Editing a helical minibinder against a Bacillota protein

The target was a Bacillota protein annotated as containing a nucleotide modification associated domain.

Target sequence: MKGEQVKGAGIVSESIVTFEDAVDWALSVMRDVMIRKQRDYGSGNISAFGEFGVLVRASDKVHRLKNLLEKAEKGQVPQNEPLFDSWLDLANYGLIGMLLQSGLWGLPMEEELSCETGS

The binding site was a helical surface with the hydrophobic side chains F49, F52, L55 and V56, flanked by N45, S47 and A48 at one end and R57, S59, D60 and H63 at the other. The binder was a 71-residue miniprotein with three helices facing it.

Starting binder: SNMEEVMKELRGLQKDILIKEKAILSGKLSDEQSEKYFQEHEKDMDKIMEILAENGLDAEETVKEIVEYNQ

Here is the predicted structure of the unmutated complex.
């Protein structure tokens, strides 16, 4: 008997019970990583090198995923963490592409706008 | 640190970046070549960002300028 376990950000796995819950969980993980990296690195690199720079980085994640999946087919037990991280990075490069196409990359972080005394 | 020499170095790095982007995105590289070019491309971008920071240069404005020069 094989158990399937939903791994999520919630305290109890039974809080992820619908497809919509799973999508919300995945989007929250993407958001947290995107915001943390924006705080750490800013928008300058992506702004400078544009969509082709993003596309190169995305293609590297596709290549990494291909290699990991091929190794799994050849008898290695799949390691969820490296696969998940690669999928997450690829998804976030897609999000960056959407923000670039919409003219929204580079908008200030909320903490930058809420400074009422020292901007 | 002559600003003329800084811009010359930046223009050279940007040309290298463009060559690698085209090669990687062509879909024609072997897996090994693609990984090598990706690593070199990342190093070129890191070097540009380092030079910009060391010289107090705005990244978006400066890269736009060197791209226009290299056209």
């Amino acid at each position: 008997m094989k158990g399937e376990q939903v791994k999520g950000a919630g305290i109890v796995s039974e809080s992820i019970v619908t497809f919509e819950d799973a999508v919300d969980w995945a989007l929250s993980v993407m958001r947290d990583v995107m915001i943390r990296k924006q705080r750490d690195y800013g928008s300058g690199n992506i702004s400078a090198f544009g969509e082709f720079g993003v596309l190169v980085r995305a293609s590297d994640k596709v290549h990494r995923l291909k290699n990991l999946l091929e190794k799994a087919e050849k008898g290695q037990v799949p390691q969820n963490e490296p696969l998940f991280d690669s999928w997450l990075d690829l998804a976030n490069y897609g999000l960056i592409g959407m923000l670039l196409q919409s003219g929204l990359w580079g908008l200030p972080m909320e903490e930058e706008l809420s400074c009422e005394t020292g901007s | 640190s002559n600003m003329e020499e800084v811009m010359k170095e930046l223009r050279g790095l940007q040309k290298d970046i463009l060559i690698k982007e085209k090669a990687i995105l062509s879909g024609k590289l072997s897996d090994e070549q693609s990984e090598k070019y990706f690593q070199e491309h990342e190093k070129d971008m890191d070097k540009i960002m380092e030079i910009l920071a060391e010289n107090g240069l705005d990244a978006e404005e400066t890269v736009k300028e060197i791209v226009e020069y290299n056209q």

All structures and effects described here came from computation, not from experiment. Each step edited the binder and was compared with the template, meaning the best design up to that point.

Step 1. L25M/F38D changed a helix 1 leucine resting on target F52, L55 and V56, and a helix 2 phenylalanine lying against target V56, R57 and D60. The variant was predicted to bind much worse and could not be placed reliably. Trading a ring for a negative charge near target D60 was a plausible cause, though the edits were not tested separately.

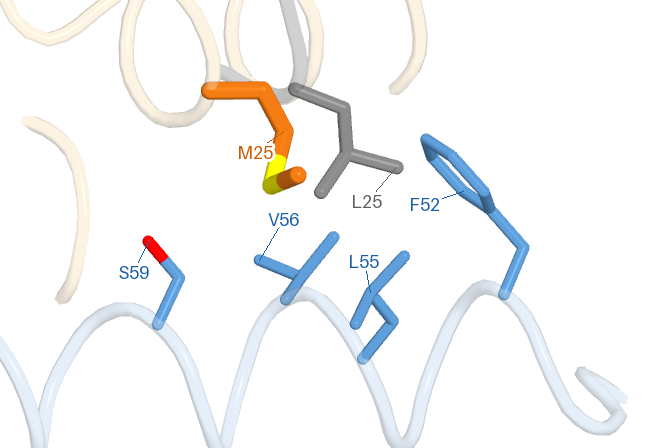
L25M beside target F52, L55, V56 and S59, with the old side chain gray, the new one orange and target residues blue. Throughout, dashed lines are the polar contacts of just the one model drawn; only those that persist from model to model count as bonds in the text.

Step 2. In M45T/A59V, the helix 2 methionine had leaned on target F49, while the helix 3 alanine only grazed target G44 and A48. Predicted binding was weaker, with no dependable pose. Threonine may have been too short to reach the ring, or valine too bulky for its spot.

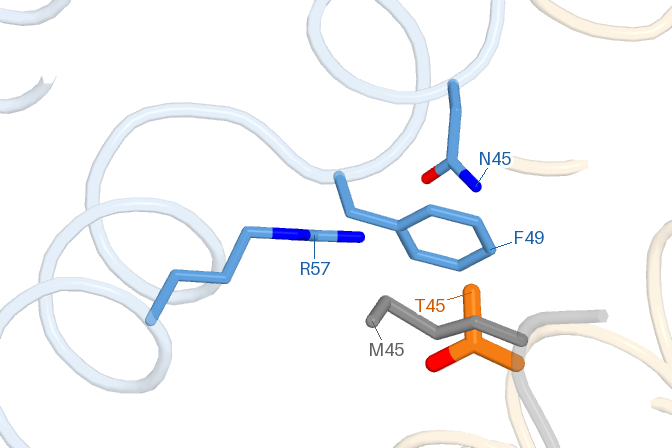
M45T with target N45, F49 and R57.

Step 3. E35Q neutralized a helix 2 glutamate close to the similarly charged target D60. The edit was predicted to impair binding, and the binder's position became uncertain. Removing a repulsion would ordinarily help, so the contacts did not explain this result.

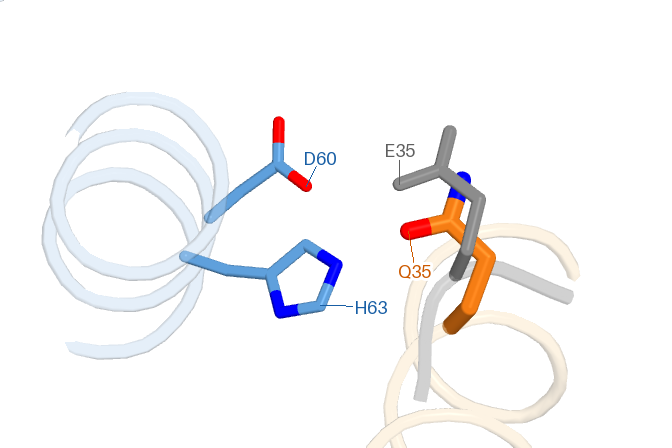
E35Q near target D60 and H63.

Step 4. F38K/V63K put lysines in place of the ring against target V56, R57 and D60 and a helix 3 valine touching target A48. The modelled interaction got weaker, and no convincing arrangement emerged. Both edits put charge where a nonpolar side chain had been, probably making those positions harder to bury.

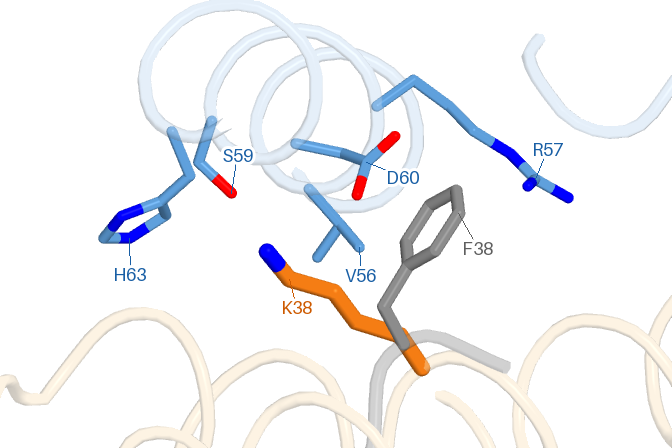
F38K with target V56, R57, S59, D60 and H63.

Step 5. E21K/M49E replaced a helix 1 glutamate touching target F52 and V56, and a helix 2 methionine touching target N45 and F49. The pair was predicted to improve binding and became the template. Binder E49 kept the methionine's contacts and added a salt bridge to target R57, while K21 stayed on target F52.

The binder also shifted: its I24 moved from target V56 to F52, its L25 left target L55 and V56, its F38 reached target L55, and its E35 hydrogen-bonded to target H63. The salt bridge was an appealing explanation, but could not be separated from the lysine or the shift.

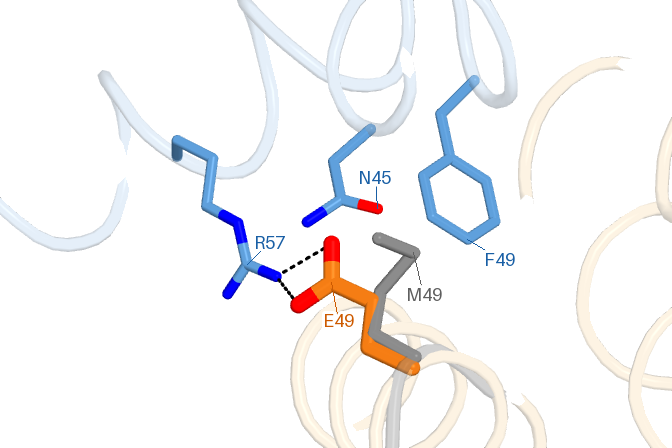
M49E with target N45, F49 and R57, the two binders superimposed.

Step 6. I48M altered a helix 2 isoleucine that sat against target F49. Predicted binding was stronger, and the edit joined the template. Methionine touched the same ring, so the gain perhaps came from an unbranched, flexible side chain fitting it more closely.

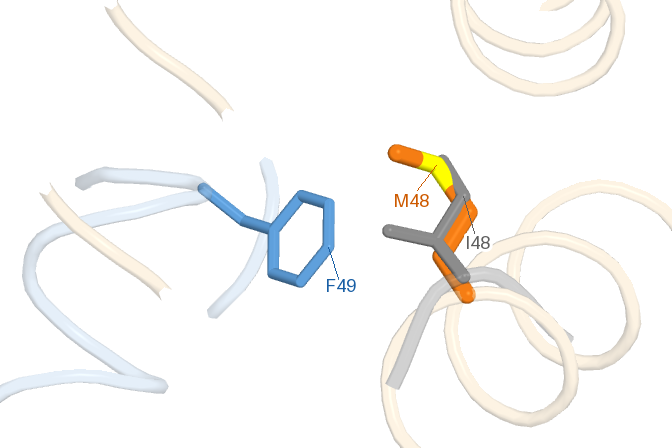
I48M next to target F49.

Step 7. F38K/E42D edited two helix 2 residues. The ring now lay on target L55, V56 and S59, and the glutamate touched target V56, R57 and D60, forming a salt bridge with the arginine. The variant was predicted to bind far worse and had no trustworthy pose. Lost hydrophobic cover, a shorter reach to the arginine, or both could have been responsible.

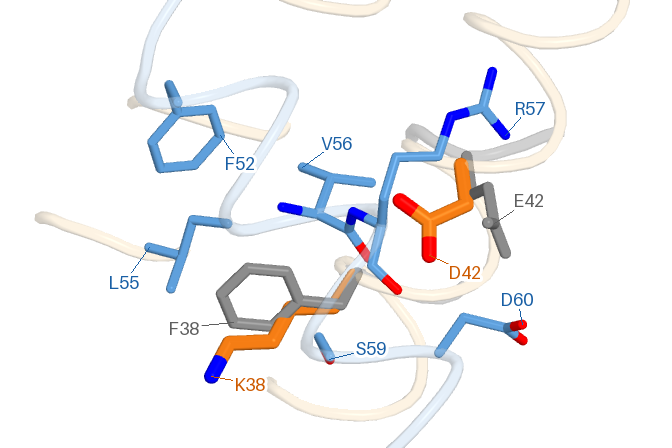
E42D and F38K with target F52, L55, V56, R57, S59 and D60.

Step 8. Q39N/E49P shortened a helix 2 glutamine hydrogen-bonded to target H63 and replaced the glutamate bridging to target R57. The modelled interaction got much weaker, leaving the placement in doubt. Proline cannot form a salt bridge and tends to disrupt helices, making it the likelier culprit.

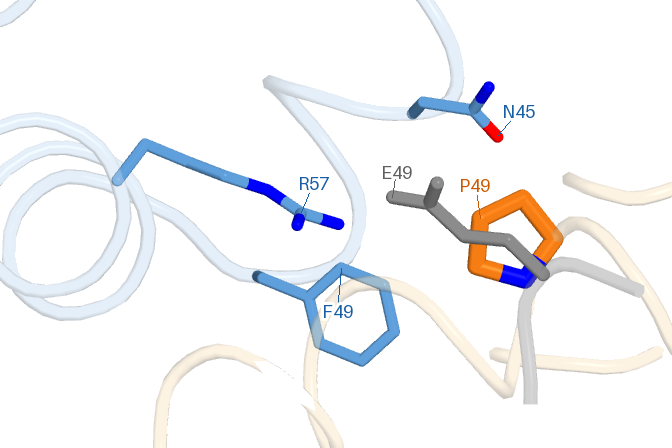
E49P with target N45, F49 and R57.

Step 9. K21E/E42K reversed two charges, at the lysine on target F52 and the glutamate paired with target R57. Predicted binding was far weaker, and the complex was not confidently modelled. Binder K42 would have faced a positive arginine, a penalty that might outweigh any attraction to target D60. The return to E21 may also have contributed.

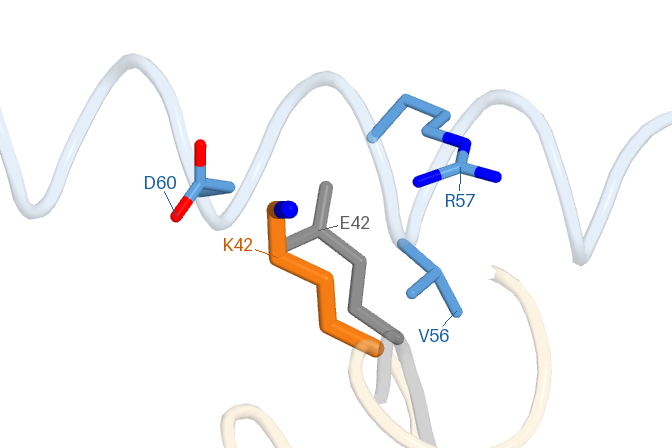
E42K with target V56, R57 and D60.

Step 10. F38L exchanged the ring on target L55, V56 and S59 for a smaller hydrophobic side chain. This single edit was predicted to impair binding severely, and no reliable pose remained. Hydrophobicity alone was apparently not enough: the patch seemed to need phenylalanine's size or flat shape, consistent with the aspartate and lysine variants.

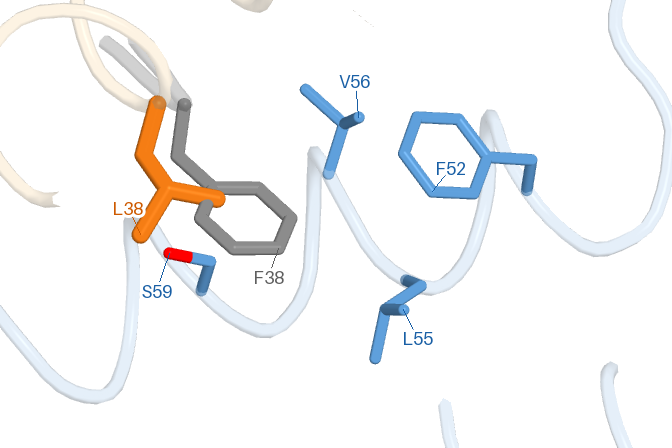
F38L with target F52, L55, V56 and S59.

Step 11. E42D/E49I changed both glutamates that paired with target R57, the second of which also touched target N45 and F49. The design was predicted to bind much worse and could not be positioned with confidence. Shortening one acid and removing the other probably left the arginine poorly matched.

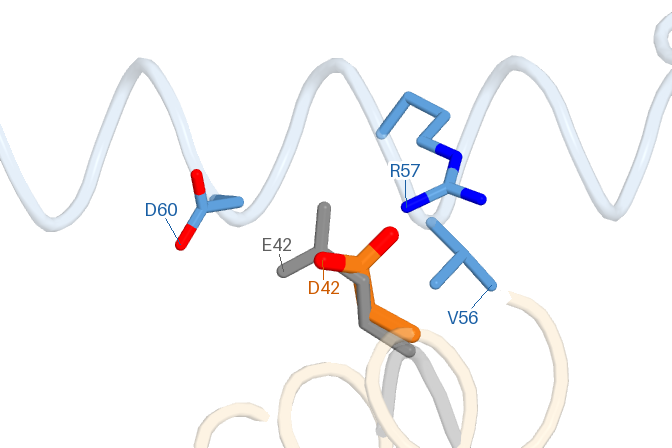
E42D with target V56, R57 and D60.

Step 12. E60S/V63A trimmed two helix 3 residues, a glutamate against target S47 and a valine against target A48 and F49. The modelled interaction got far weaker, with no clear binding arrangement. The smaller side chains may have left this end of the interface underfilled.

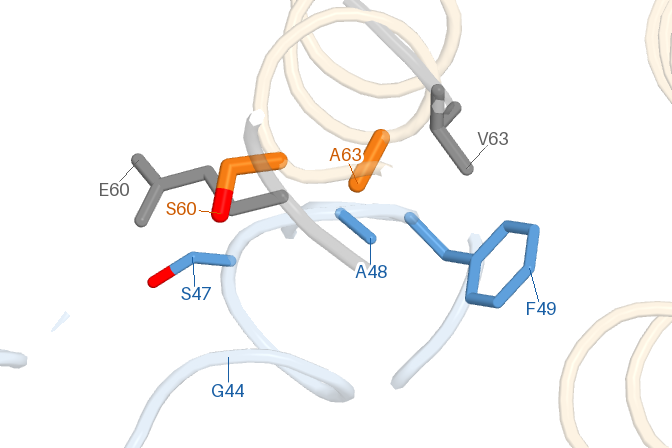
V63A and E60S with target G44, S47, A48 and F49.

Step 13. H41S/V67K replaced a helix 2 histidine touching target F52 and V56, and a helix 3 valine with no consistent target contact. The variant was predicted to bind better and became the template. Binder K67 hydrogen-bonded to the backbone of target A48, and S41 touched only target V56. Binder L25 left target F52, and E42 stopped packing against target R57 but kept its salt bridge. The new hydrogen bond or relief of crowding at position 41 could explain the gain.

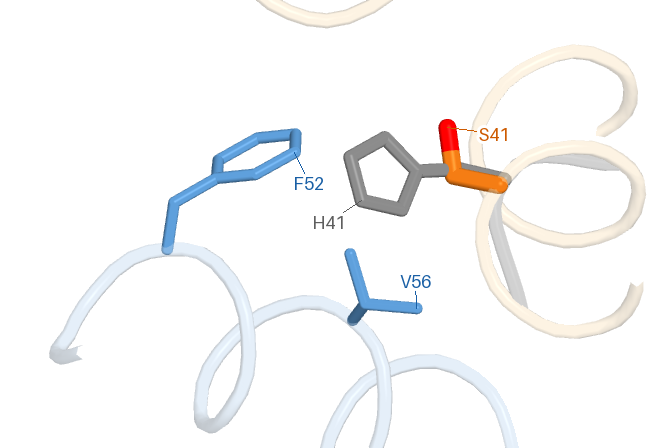
H41S with target F52 and V56.

Step 14. E49D took one methylene from the glutamate that rested on target N45 and F49 and bridged to R57. Predicted binding was much weaker. Aspartate kept the salt bridge but lost both packing contacts, suggesting that the length of the side chain mattered here and charge alone was insufficient.

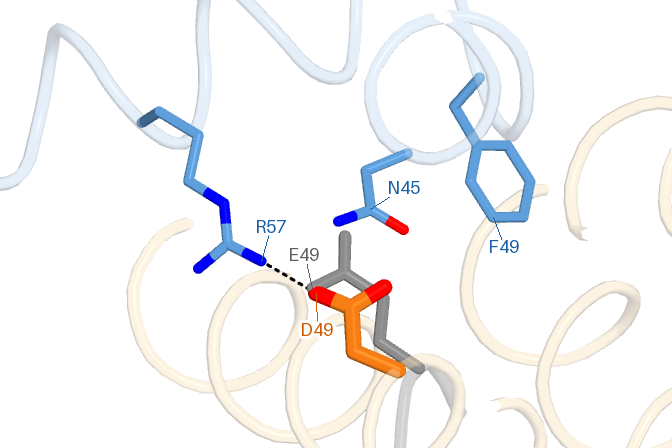
E49D with target N45, F49 and R57.

Step 15. E35H/M48Q changed the glutamate hydrogen-bonded to target H63 and the methionine on target F49. The pair was predicted to impair binding greatly. Yet binder H35 kept the hydrogen bond and added packing on that histidine, and Q48 still touched target F49. A polar amide may have suited the ring poorly, but the contacts alone did not account for the drop.

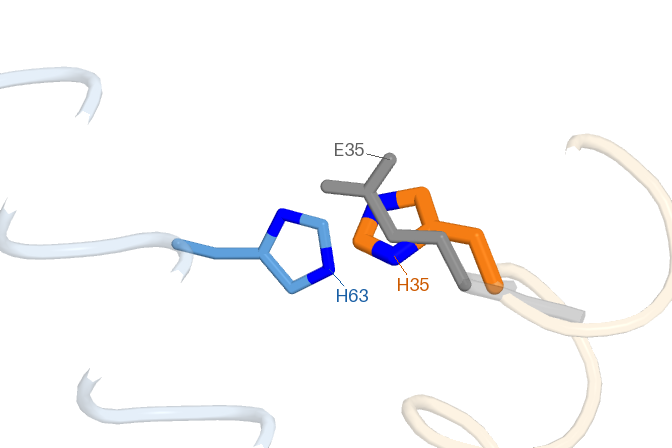
E35H beside target H63.

Step 16. E35F/Q39K replaced both residues that hydrogen-bonded to target H63. Predicted binding was about the same, and the template was kept. Binder F35 lay against the histidine, while K39 made no lasting contact. Either the hydrogen bonds contributed little or the new packing made up for them.

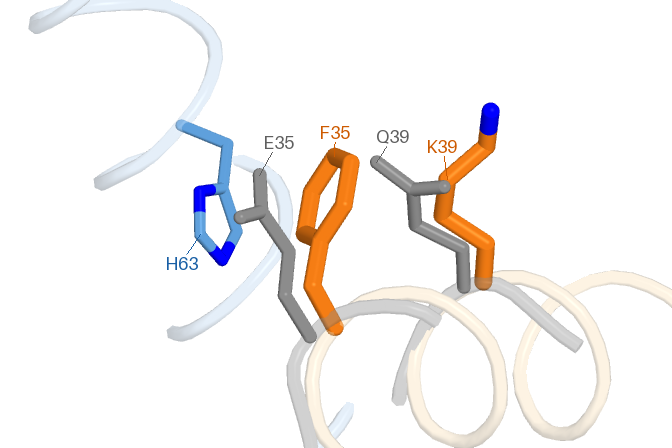
E35F and Q39K beside target H63.

Step 17. D46K/E49A removed two helix 2 acids that bridged to target R57, the glutamate also touching target N45 and F49. The variant was predicted to bind worse. Neither new residue held a steady contact, and binder E42 lost its salt bridge too, which plausibly explained the decline. Why this cost less than E49D was unclear.

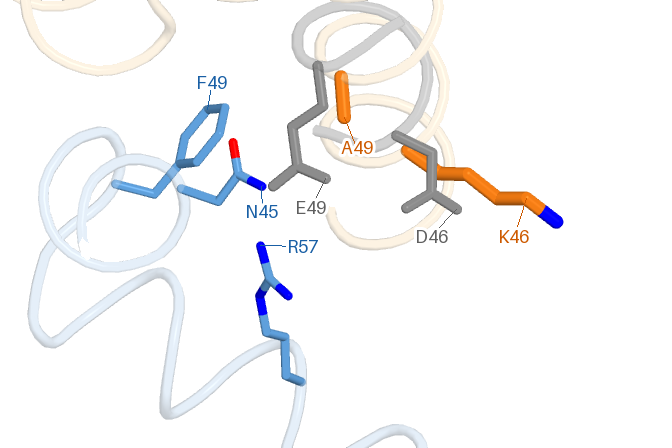
E49A and D46K with target N45, F49 and R57.

Step 18. E35A/E60Q changed the glutamate hydrogen-bonded to target H63 and the one resting on target S47. The modelled interaction was essentially unchanged, so the template stayed. Binder A35 no longer engaged the target, while Q60 still touched target S47. In this template, neither the hydrogen bond from position 35 nor the charge at 60 seemed essential.

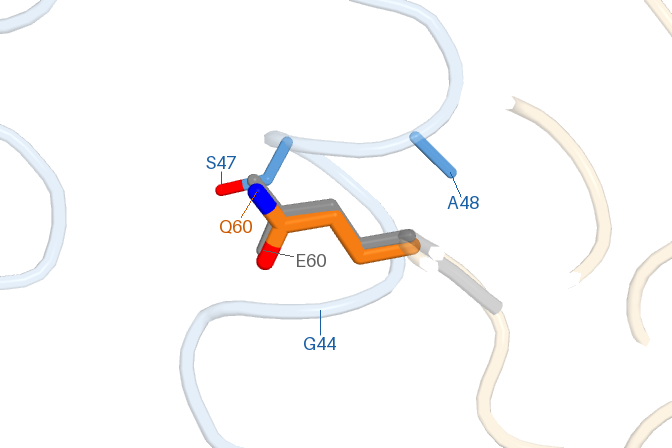
E60Q with target G44, S47 and A48.

The best design was the one from step 13, carrying E21K/H41S/I48M/M49E/V67K. It had a confidently modelled interface and was predicted to bind far better than the starting binder.

Final binder: SNMEEVMKELRGLQKDILIKKKAILSGKLSDEQSEKYFQESEKDMDKMEEILAENGLDAEETVKEIKEYNQ

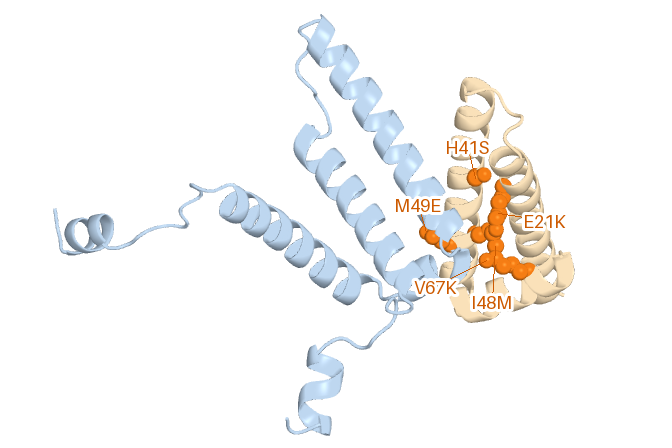
The final complex, with the target pale blue, the binder pale orange and side chains that differ from the start as orange spheres.

For this target, the predictions favored a helix 2 that covered the hydrophobic surface and offered acids to R57. Binder position 38 did best as phenylalanine, on target L55, V56 and S59. Methionine at binder 48 suited target F49, and binder M45 spanned target F49, G53, V56 and R57. Binder E42, D46 and E49 all paired with the arginine, and E49 also packed on target N45 and F49. Single edits directly supported F38, M48 and E49; the other preferences rested on combined edits or contacts.

Around that core, the favored design placed binder K21 and I24 on target F52, a small serine at 41 against target V56, and V63 and K67 at target A48. Glutamate or glutamine served at binder 60. Positions 35 and 39, facing target H63, tolerated some changes in the final design, although E35Q had weakened predicted binding in the starting one.

The predictions argued against smaller or charged residues at binder 38, shortening or removing the acids around target R57, proline within helix 2, and trimming binder 60 and 63 together.